# Designing an antibody against an archaeal PRC-barrel protein

A lone tryptophan, on a helix beside an arginine and a phenylalanine, marks the site on this archaeal PRC-barrel domain-containing protein. All structures and outcomes below were computed by a model, not measured at the bench.

Target sequence: MLEEASELMGLQVYTSAGIYLGNVTNLVIDIDKKKVEGLFINETNPLLVEESKAVSVPFRWIQSIGDIIILRYFPKRVSSKKPAAKI

Starting antibody Fv: VH: EVQLVESGGGLVQPGGSLRLSCAASGFNISKYYMNWVRQAPGKGLEWVSYIELVLGITYYADSVKGRFTISRDNAKNSLYLQMNSLRAEDTAVYYCAREMEPVEDRPPGLTLEYWGQGTLVTVSS VL: DIVMTQSPLSLPVTPGEPASISCRSSQSLLDSNGYEYLDWYLQKPGQSPQLLIYLVSNRLSGVPDRFSGSGSGTDFTLKISRVEAEDVGVYYCMQSYDLLTFGQGTRLEIK

A model of the two together, with the target as the first chain:
């Protein structure tokens, strides 16, 4: 798992409807459990995420990984003020 | 119509091995989280294992880790549980279960919507 | 591991009366997106478990509206407004925030 996770870096991420979300810029890791919790996308498509804010995509939301990442779930529109509003 | 049919249960001696099968129909198992859940006689439900959808990473309850191996065969649309080094406390009905379909306002939560009828494993000398 | 604790473990109820089952988790089931991963299942005598309620309060299609779920954080409740004979069985809560863990079960019986 961890040794394969670096291959996800830079991959394009699309919703199940074929809408581009962004590129993987980092991984969210649970250090205590030594597992990848999700994908971090620093710059997002403003059609999906208000103000192109960064999002963390849980691993459970991924449908497939190949040359691109396809999600099995993504909220219709993500408010920029919810999970990424904290500093 | 989603159907899950477990098979391969039976009587086995402690230290023995057994392989359970779950035949799925009405859906493609490659697109959903699939689980094993067990229930010892007169006891409650215990989650055993699931296989991660994309990378095929396997997760186990601590009680079976290192002894049980979950796998799937997408071509046969089937889920398997290889059980090794069996103990008396592994005696249970083993259920195969599939996650609920994610939709716009329902994220993947691994809610177990579909269950098979179960197959009985008895570990006894 | 997240421990799920149900109360009571045995619940005798007179038909037509309400019933309430408590479920407590050892940690919050709330994710960063506002979802809480708490489900309720019923296992009727001699049957496989069946889903009743998902994500705290959502009834599965076909589940009677006398069943309702509520709660947040670590404390959750399943209520049956008027118990019927067909409601007999063992009720389980389950978390799916970190792997999957069931509560011990609550046996509902007609007295």
């Amino acid at each position: 798992m961890l040794e394969e996770a670096s291959e996800l870096m830079g991959l394009q991420v699309y919703t199940s409807a074929g809408i581009y979300l962004g590129n993987v810029t980092n991984l969210v890791i649970d250090i205590d459990k030594k597992k990848v919790e999700g994908l971090f996308i620093n710059e997002t498509n403003p059609l999906l995420v208000e103000e192109s804010k960064a999002v963390s995509v849980p691993f459970r939301w991924i449908q497939s990984i190949g040359d691109i990442i396809i999600l099995r779930y993504f909220p219709k529109r993500v408010s920029s003020k919810k999970p990424a509003a904290k500093i | 119509e989603v159907q899950l049919v477990e098979s391969g249960g039976g009587l086995v001696q402690p230290g023995g091995s057994l392989r359970l099968s779950c035949a799925a129909s009405g859906f493609n198992i490659s697109k959903y989280y699939m689980n094993w859940v067990r229930q010892a006689p007169g006891k409650g439900l215990e989650w055993v294992s699931y296989i991660e959808l994309v990378l095929g990473i396997t997760y186990y309850a601590d009680s079976v880790k290192g002894r049980f191996t979950i796998s799937r065969d997408n071509a046969k649309n089937s889920l398997y549980l290889q059980m090794n080094s069996l103990r008396a406390e592994d005696t249970a009905v083993y259920y195969c279960a599939r996650e609920m379909e994610p939709v716009e306002d329902r994220p993947p939560g691994l809610t177990l919507e579909y269950w098979g009828q179960g197959t009985l494993v008895t570990v006894s000398s | 591991d997240i421990v799920m604790t149900q109360s009571p473990l045995s619940l005798p109820v007179t038909p037509g009366e309400p019933a309430s089952i408590s479920c407590r988790s050892s940690q919050s089931l709330l994710d960063s997106n506002g979802y809480e991963y708490l489900d309720w299942y019923l296992q009727k005598p001699g049957q496989s478990p069946q889903l009743l309620i998902y994500l705290v309060s959502n009834r599965l299609s076909g589940v009677p509206d006398r069943f309702s779920g509520s709660g947040s954080g670590t404390d959750f409740t399943l209520k049956i407004s008027r118990v019927e004979a067909e409601d007999v069985g063992v009720y389980y809560c389950m978390q799916s925030y970190d792997l999957l863990t069931f509560g011990q079960g609550t046996r509902l019986e007609i007295k």

Numbering is sequential along each chain. Initially, heavy-chain CDR-H2 lay against target F59 and the stretch from I62 to I65, while CDR-H3 met target R60, W61, R72 and Y73. Each mutant was compared with the working design, the best so far.

## Mutant 1

Heavy-chain I to Q at position 57 and Y to E at position 59 replaced residues touching target M1 and, faintly, K35. The pair was predicted to strengthen binding and was kept. Q57 hydrogen-bonded to the target V36 backbone, and E59 formed salt bridges with target K33 and K35. Either may have helped anchor this strand.

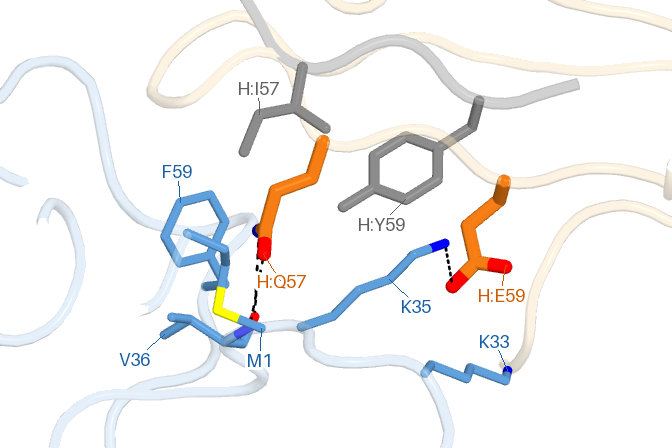
Heavy-chain I57Q and Y59E near target K33, K35 and V36, with old side chains gray, new ones orange and target residues blue. Here and below, any dashes link polar atoms that lie close in one sampled model; a bond that most other predictions lack is treated as absent in the text.

## Mutant 2

The heavy-chain replacements were V to Y at position 54, E to L at 104, R to W at 106 and P to V at 107. V54 had packed against target F59, I62 and I65, and the others had reached Y73. The mutant underperformed in silico. The antibody shifted, Y54 met target L8 and I65, and V107 lost contact. Tyrosine may have been too large for the valine's niche.

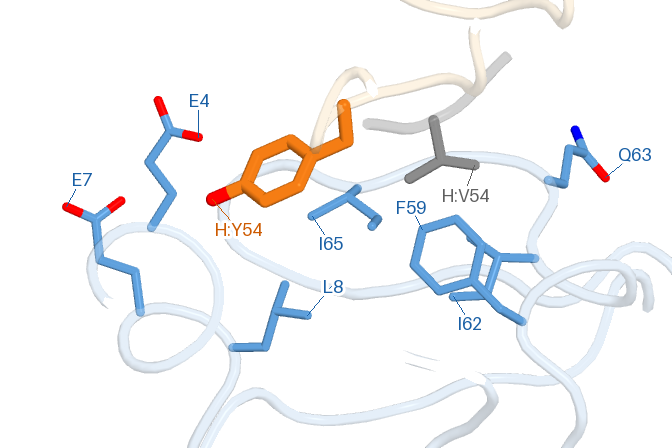
Heavy-chain V54Y near target L8, F59, I62 and I65.

## Mutant 3

Heavy-chain Q to V at position 57 and L to Q at 110 altered the partners of target V36 and R60, respectively. Predicted binding weakened. V57 touched target M1 but could not supply the side-chain hydrogen bond, and Q110 made no stable contact. Either loss could have mattered.

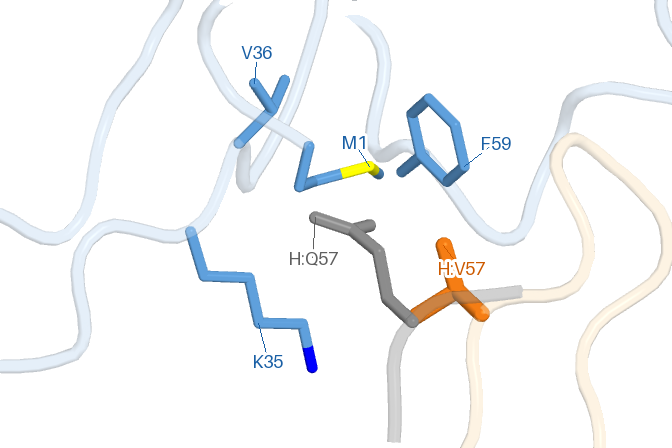
Heavy-chain Q57V near target M1, K35 and V36.

## Mutant 4

Heavy-chain P to R at position 102 accompanied light-chain N to R at 33. The proline had rested on target R72, and the asparagine had grazed W61 and P75. Predicted binding was essentially unchanged. The arginines hydrogen-bonded to target Q63 and Y73, perhaps offset by heavy-chain Y33 leaving target R72.

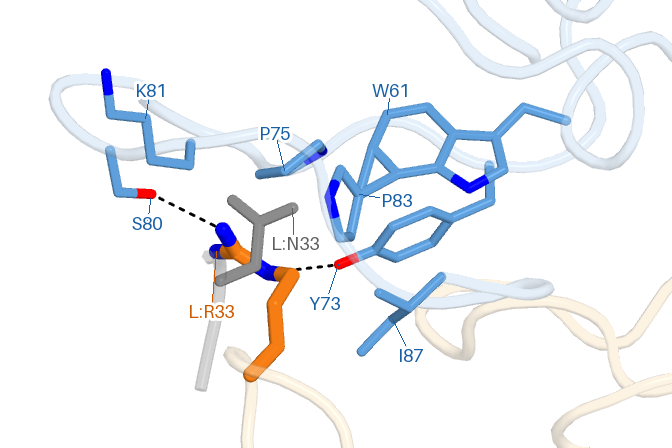
Light-chain N33R near target W61, Y73 and P83.

## Mutant 5

Heavy-chain P to A at position 108 replaced a ring nestled among target R60, W61, R72 and Y73. Light-chain N to I at 33 replaced a marginal contact. The combination was predicted to weaken binding. Although I33 packed against target W61, Y73 and P75, A108 held no contact, suggesting that losing the proline outweighed any gain.

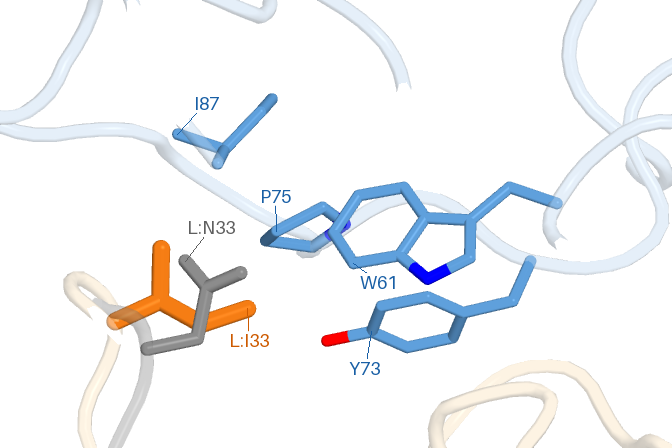
Light-chain N33I near target W61, Y73 and P75.

## Mutant 6

Heavy-chain E to L at position 104 and P to W at 107 changed residues that had, respectively, brushed and packed against target Y73. This mutant underperformed in silico. W107 spread across target R60, W61, R72 and Y73, but heavy-chain P108 lost target W61. The large ring may have disturbed the loop's fit.

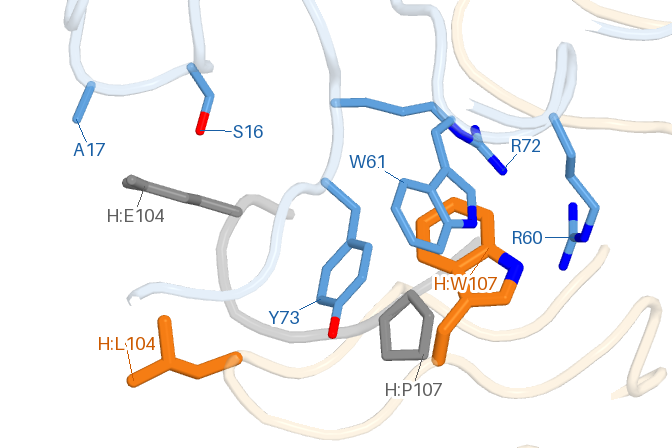
Heavy-chain P107W and E104L near target R60, W61, R72 and Y73.

## Mutant 7

Heavy-chain L to F at position 53 came with V to T at 103. The leucine had contacted target Q63, while the valine skimmed R72 and Y73. The mutant outperformed in silico and became the working design. F53 reached both target Q63 and R72, plausibly because aromatic faces pack well against arginine. Heavy-chain D105 also paired with target K76.

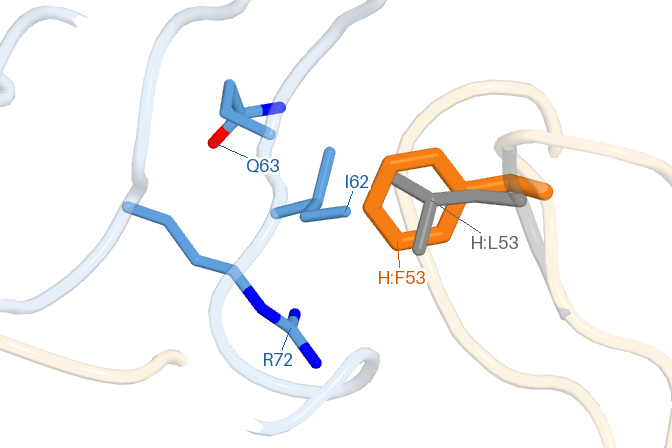
Heavy-chain L53F near target Q63 and R72.

## Mutant 8

The heavy-chain replacements were Y to I at position 50, F to R at 53, L to F at 55 and P to Y at 108. Y50 had grazed target K35, F53 and P108 had contacted R72, and L55 had met F59. Predicted binding weakened sharply. No reliable binding arrangement emerged, so charge repulsion at position 53 and crowding at 108 remained conjectures.

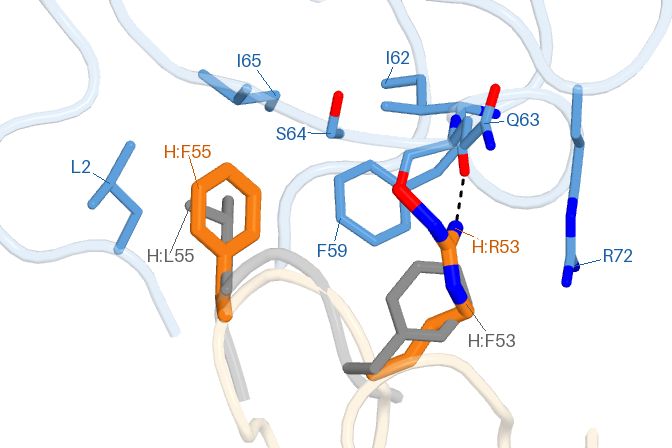
Heavy-chain L55F and F53R near target F59, Q63 and R72.

## Mutant 9

Heavy-chain Y to Q at position 33 and light-chain Y to Q at 97 removed rings near target R60. The heavy-chain ring had also packed against R72. The mutant underperformed in silico. Neither glutamine maintained contact, consistent with these arginines favoring a broad aromatic surface.

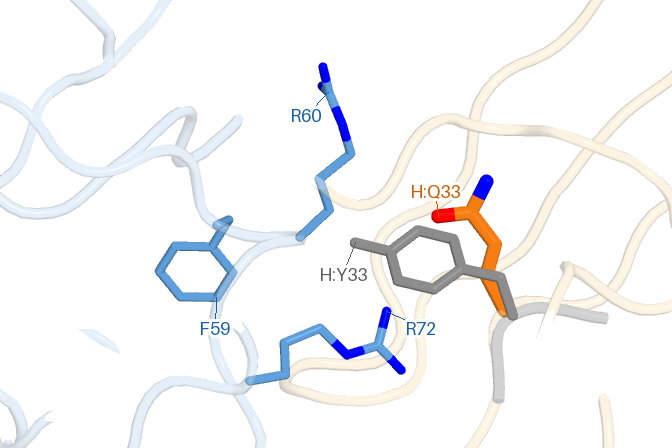
Heavy-chain Y33Q near target R60 and R72.

## Mutant 10

Heavy-chain Q to E at position 57, E to Q at 59 and R to V at 106 joined light-chain S to L at 32. The old residues had bonded to target V36, paired with K33 and K35, brushed Y73 and bonded to K82, respectively. Predicted binding stayed about level. E57 lost the V36 bond, while Q59 bonded to the target K33 backbone, suggesting that this edge accepted alternative polar contacts.

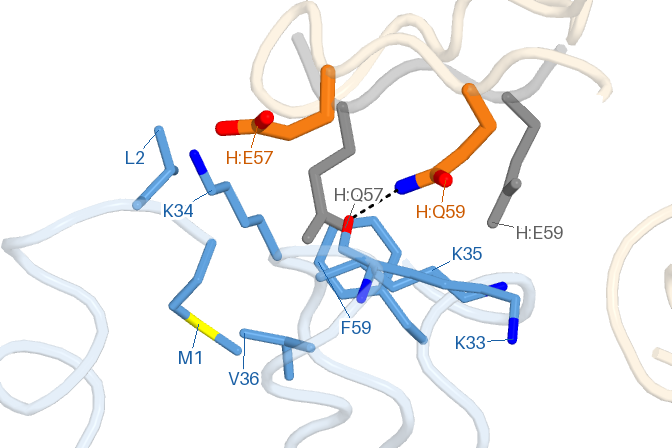
Heavy-chain Q57E and E59Q near target K33, K35 and V36.

## Mutant 11

Heavy-chain E to Y at position 52 and L to Y at 110 enlarged residues lying against target F59 and R60. The pair was predicted to weaken binding greatly. Y110 still met target R60, but Y52 made only glancing contacts, and heavy-chain V54 and Q57 lost partners. The added bulk may have dislodged CDR-H2.

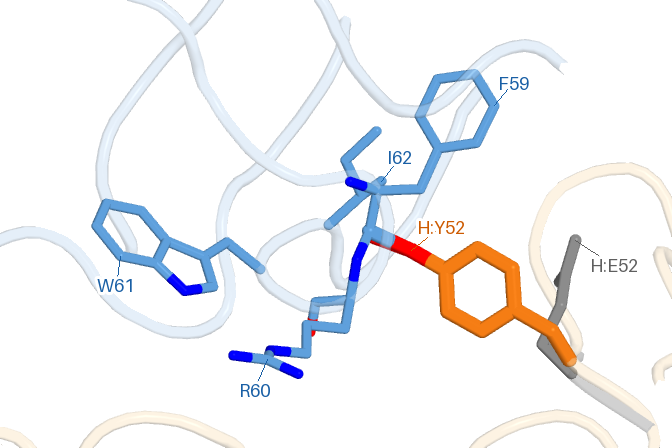
Heavy-chain E52Y near target F59, R60 and I62.

## Mutant 12

Heavy-chain E to Q at position 104 and light-chain Y to G at 37 replaced residues only loosely touching target Y73 and R60, respectively. The mutant performed comparably in silico. Q104 reached target K76 and G37 had no stable partner, suggesting that neither original side chain was essential.

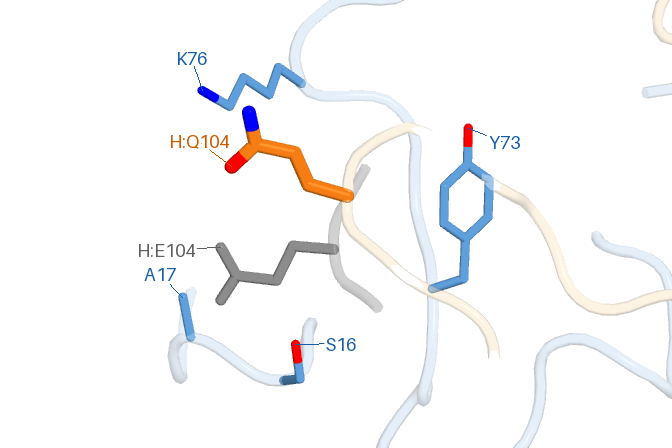
Heavy-chain E104Q near target Y73 and K76.

## Mutant 13

Heavy-chain P to F at position 108 again changed the ring among target R60, W61, R72 and Y73. Light-chain Y to P at 35 replaced a hydrogen-bond partner of target Y73. The mutant underperformed severely in silico. F108 kept only target R72 and Y73, and P35 lost contact. Removing one proline and introducing another may have reshaped both loops.

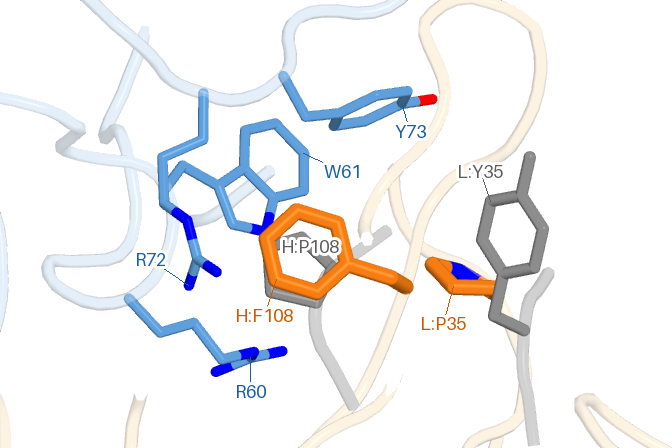
Heavy-chain P108F and light-chain Y35P near target R60, W61, R72 and Y73.

## Mutant 14

Heavy-chain K to Y at position 31 accompanied light-chain S to Y at 32. The lysine had skimmed target Q63 and R72, and the serine had formed a backbone hydrogen bond with K82. Predicted binding hardly moved. Y32 packed against target K82, K86 and I87, but this terminal tail may have been too mobile to reward extra contact.

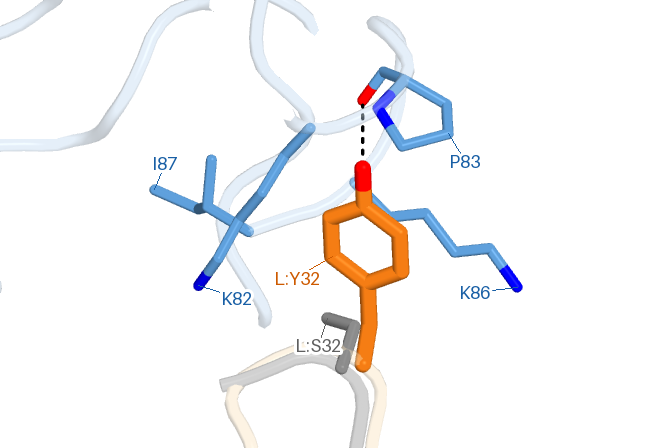
Light-chain S32Y near target K82, K86 and I87.

## Mutant 15

Heavy-chain L to M at positions 55 and 110 changed leucines resting on target F59 and R60. The result was a tie in silico. M55 extended to target M1 and I65, while M110 loosened its contact with R60. Methionine's similar size and nonpolar character probably made it tolerable.

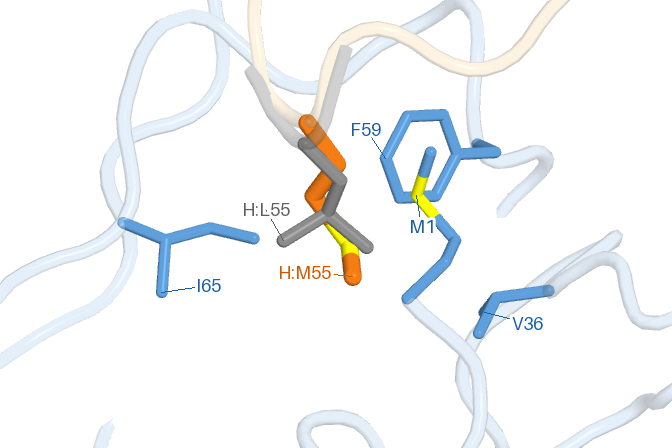
Heavy-chain L55M near target M1, F59 and I65.

## Mutant 16

Heavy-chain E to P at position 101 and light-chain V to L at 56 changed residues without stable target contacts. They were predicted to strengthen binding and were carried forward. Neither new residue engaged the target, so direct contacts offered no explanation. Proline may have stiffened CDR-H3, where P102 gained target Y73 and E104 paired with target K76.

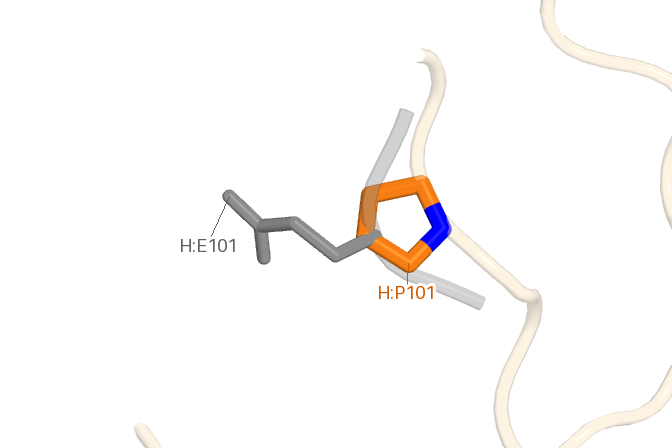
Heavy-chain E101P, with no target residue close enough to draw.

## Mutant 17

Heavy-chain E to Y at position 59 joined light-chain N to I at 33, Y to F at 35 and D to H at 98. E59 had paired with target K33 and K35, N33 had grazed W61, Y35 had brushed Y73, and D98 had lacked a stable partner. The mutant outperformed in silico and was kept. Y59 packed against target K35, so the salt bridges appeared dispensable. I33 covered target W61, Y73 and P75 as in mutant 5, now with heavy-chain P108 intact, making nonpolar packing a plausible contributor.

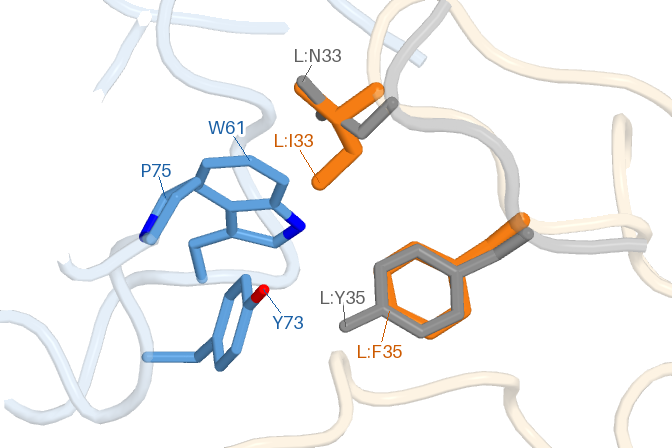
Light-chain N33I and Y35F near target W61, Y73 and P75.

## The final design

Mutant 17 was the best overall and far outperformed the starting antibody in silico. It carried the replacements from mutants 1, 7, 16 and 17, with heavy-chain position 59 restored to tyrosine.

Final sequence: VH: EVQLVESGGGLVQPGGSLRLSCAASGFNISKYYMNWVRQAPGKGLEWVSYIEFVLGQTYYADSVKGRFTISRDNAKNSLYLQMNSLRAEDTAVYYCAREMPPTEDRPPGLTLEYWGQGTLVTVSS VL: DIVMTQSPLSLPVTPGEPASISCRSSQSLLDSIGFEYLDWYLQKPGQSPQLLIYLLSNRLSGVPDRFSGSGSGTDFTLKISRVEAEDVGVYYCMQSYHLLTFGQGTRLEIK

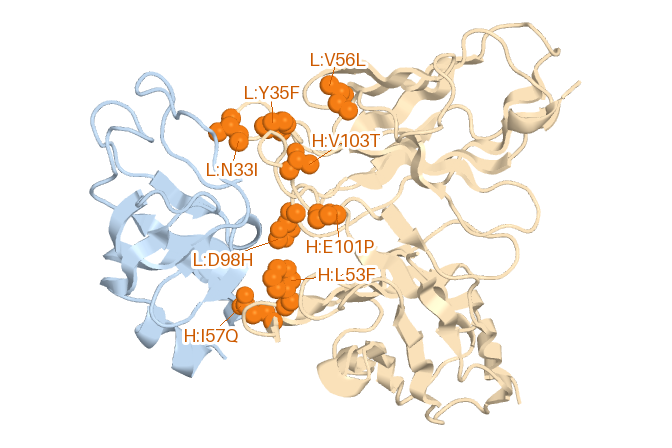
The final complex, with the target pale blue, the antibody pale orange and side chains that differ from the start as orange spheres.

## What the target favored

The predictions favored compact packing among target R60, W61, R72 and Y73, supplied by heavy-chain P108 with P107 and L110 nearby. Target R72 was met by aromatic heavy-chain Y33 and F53 and by a salt bridge from E99. The nonpolar patch at target F59, I62 and I65 suited aliphatic heavy-chain V54 and L55, while target W61, Y73 and P75 suited light-chain I33. At the edge, heavy-chain Q57 offered a hydrogen bond to the target V36 backbone.

Because replacements came in groups, individual effects remained inferences. The predictions argued against replacing heavy-chain P107 or P108, removing the ring at heavy-chain 33, or putting tyrosine at heavy-chain 52, 54 or 110. They favored preserving a snug core over adding bulk.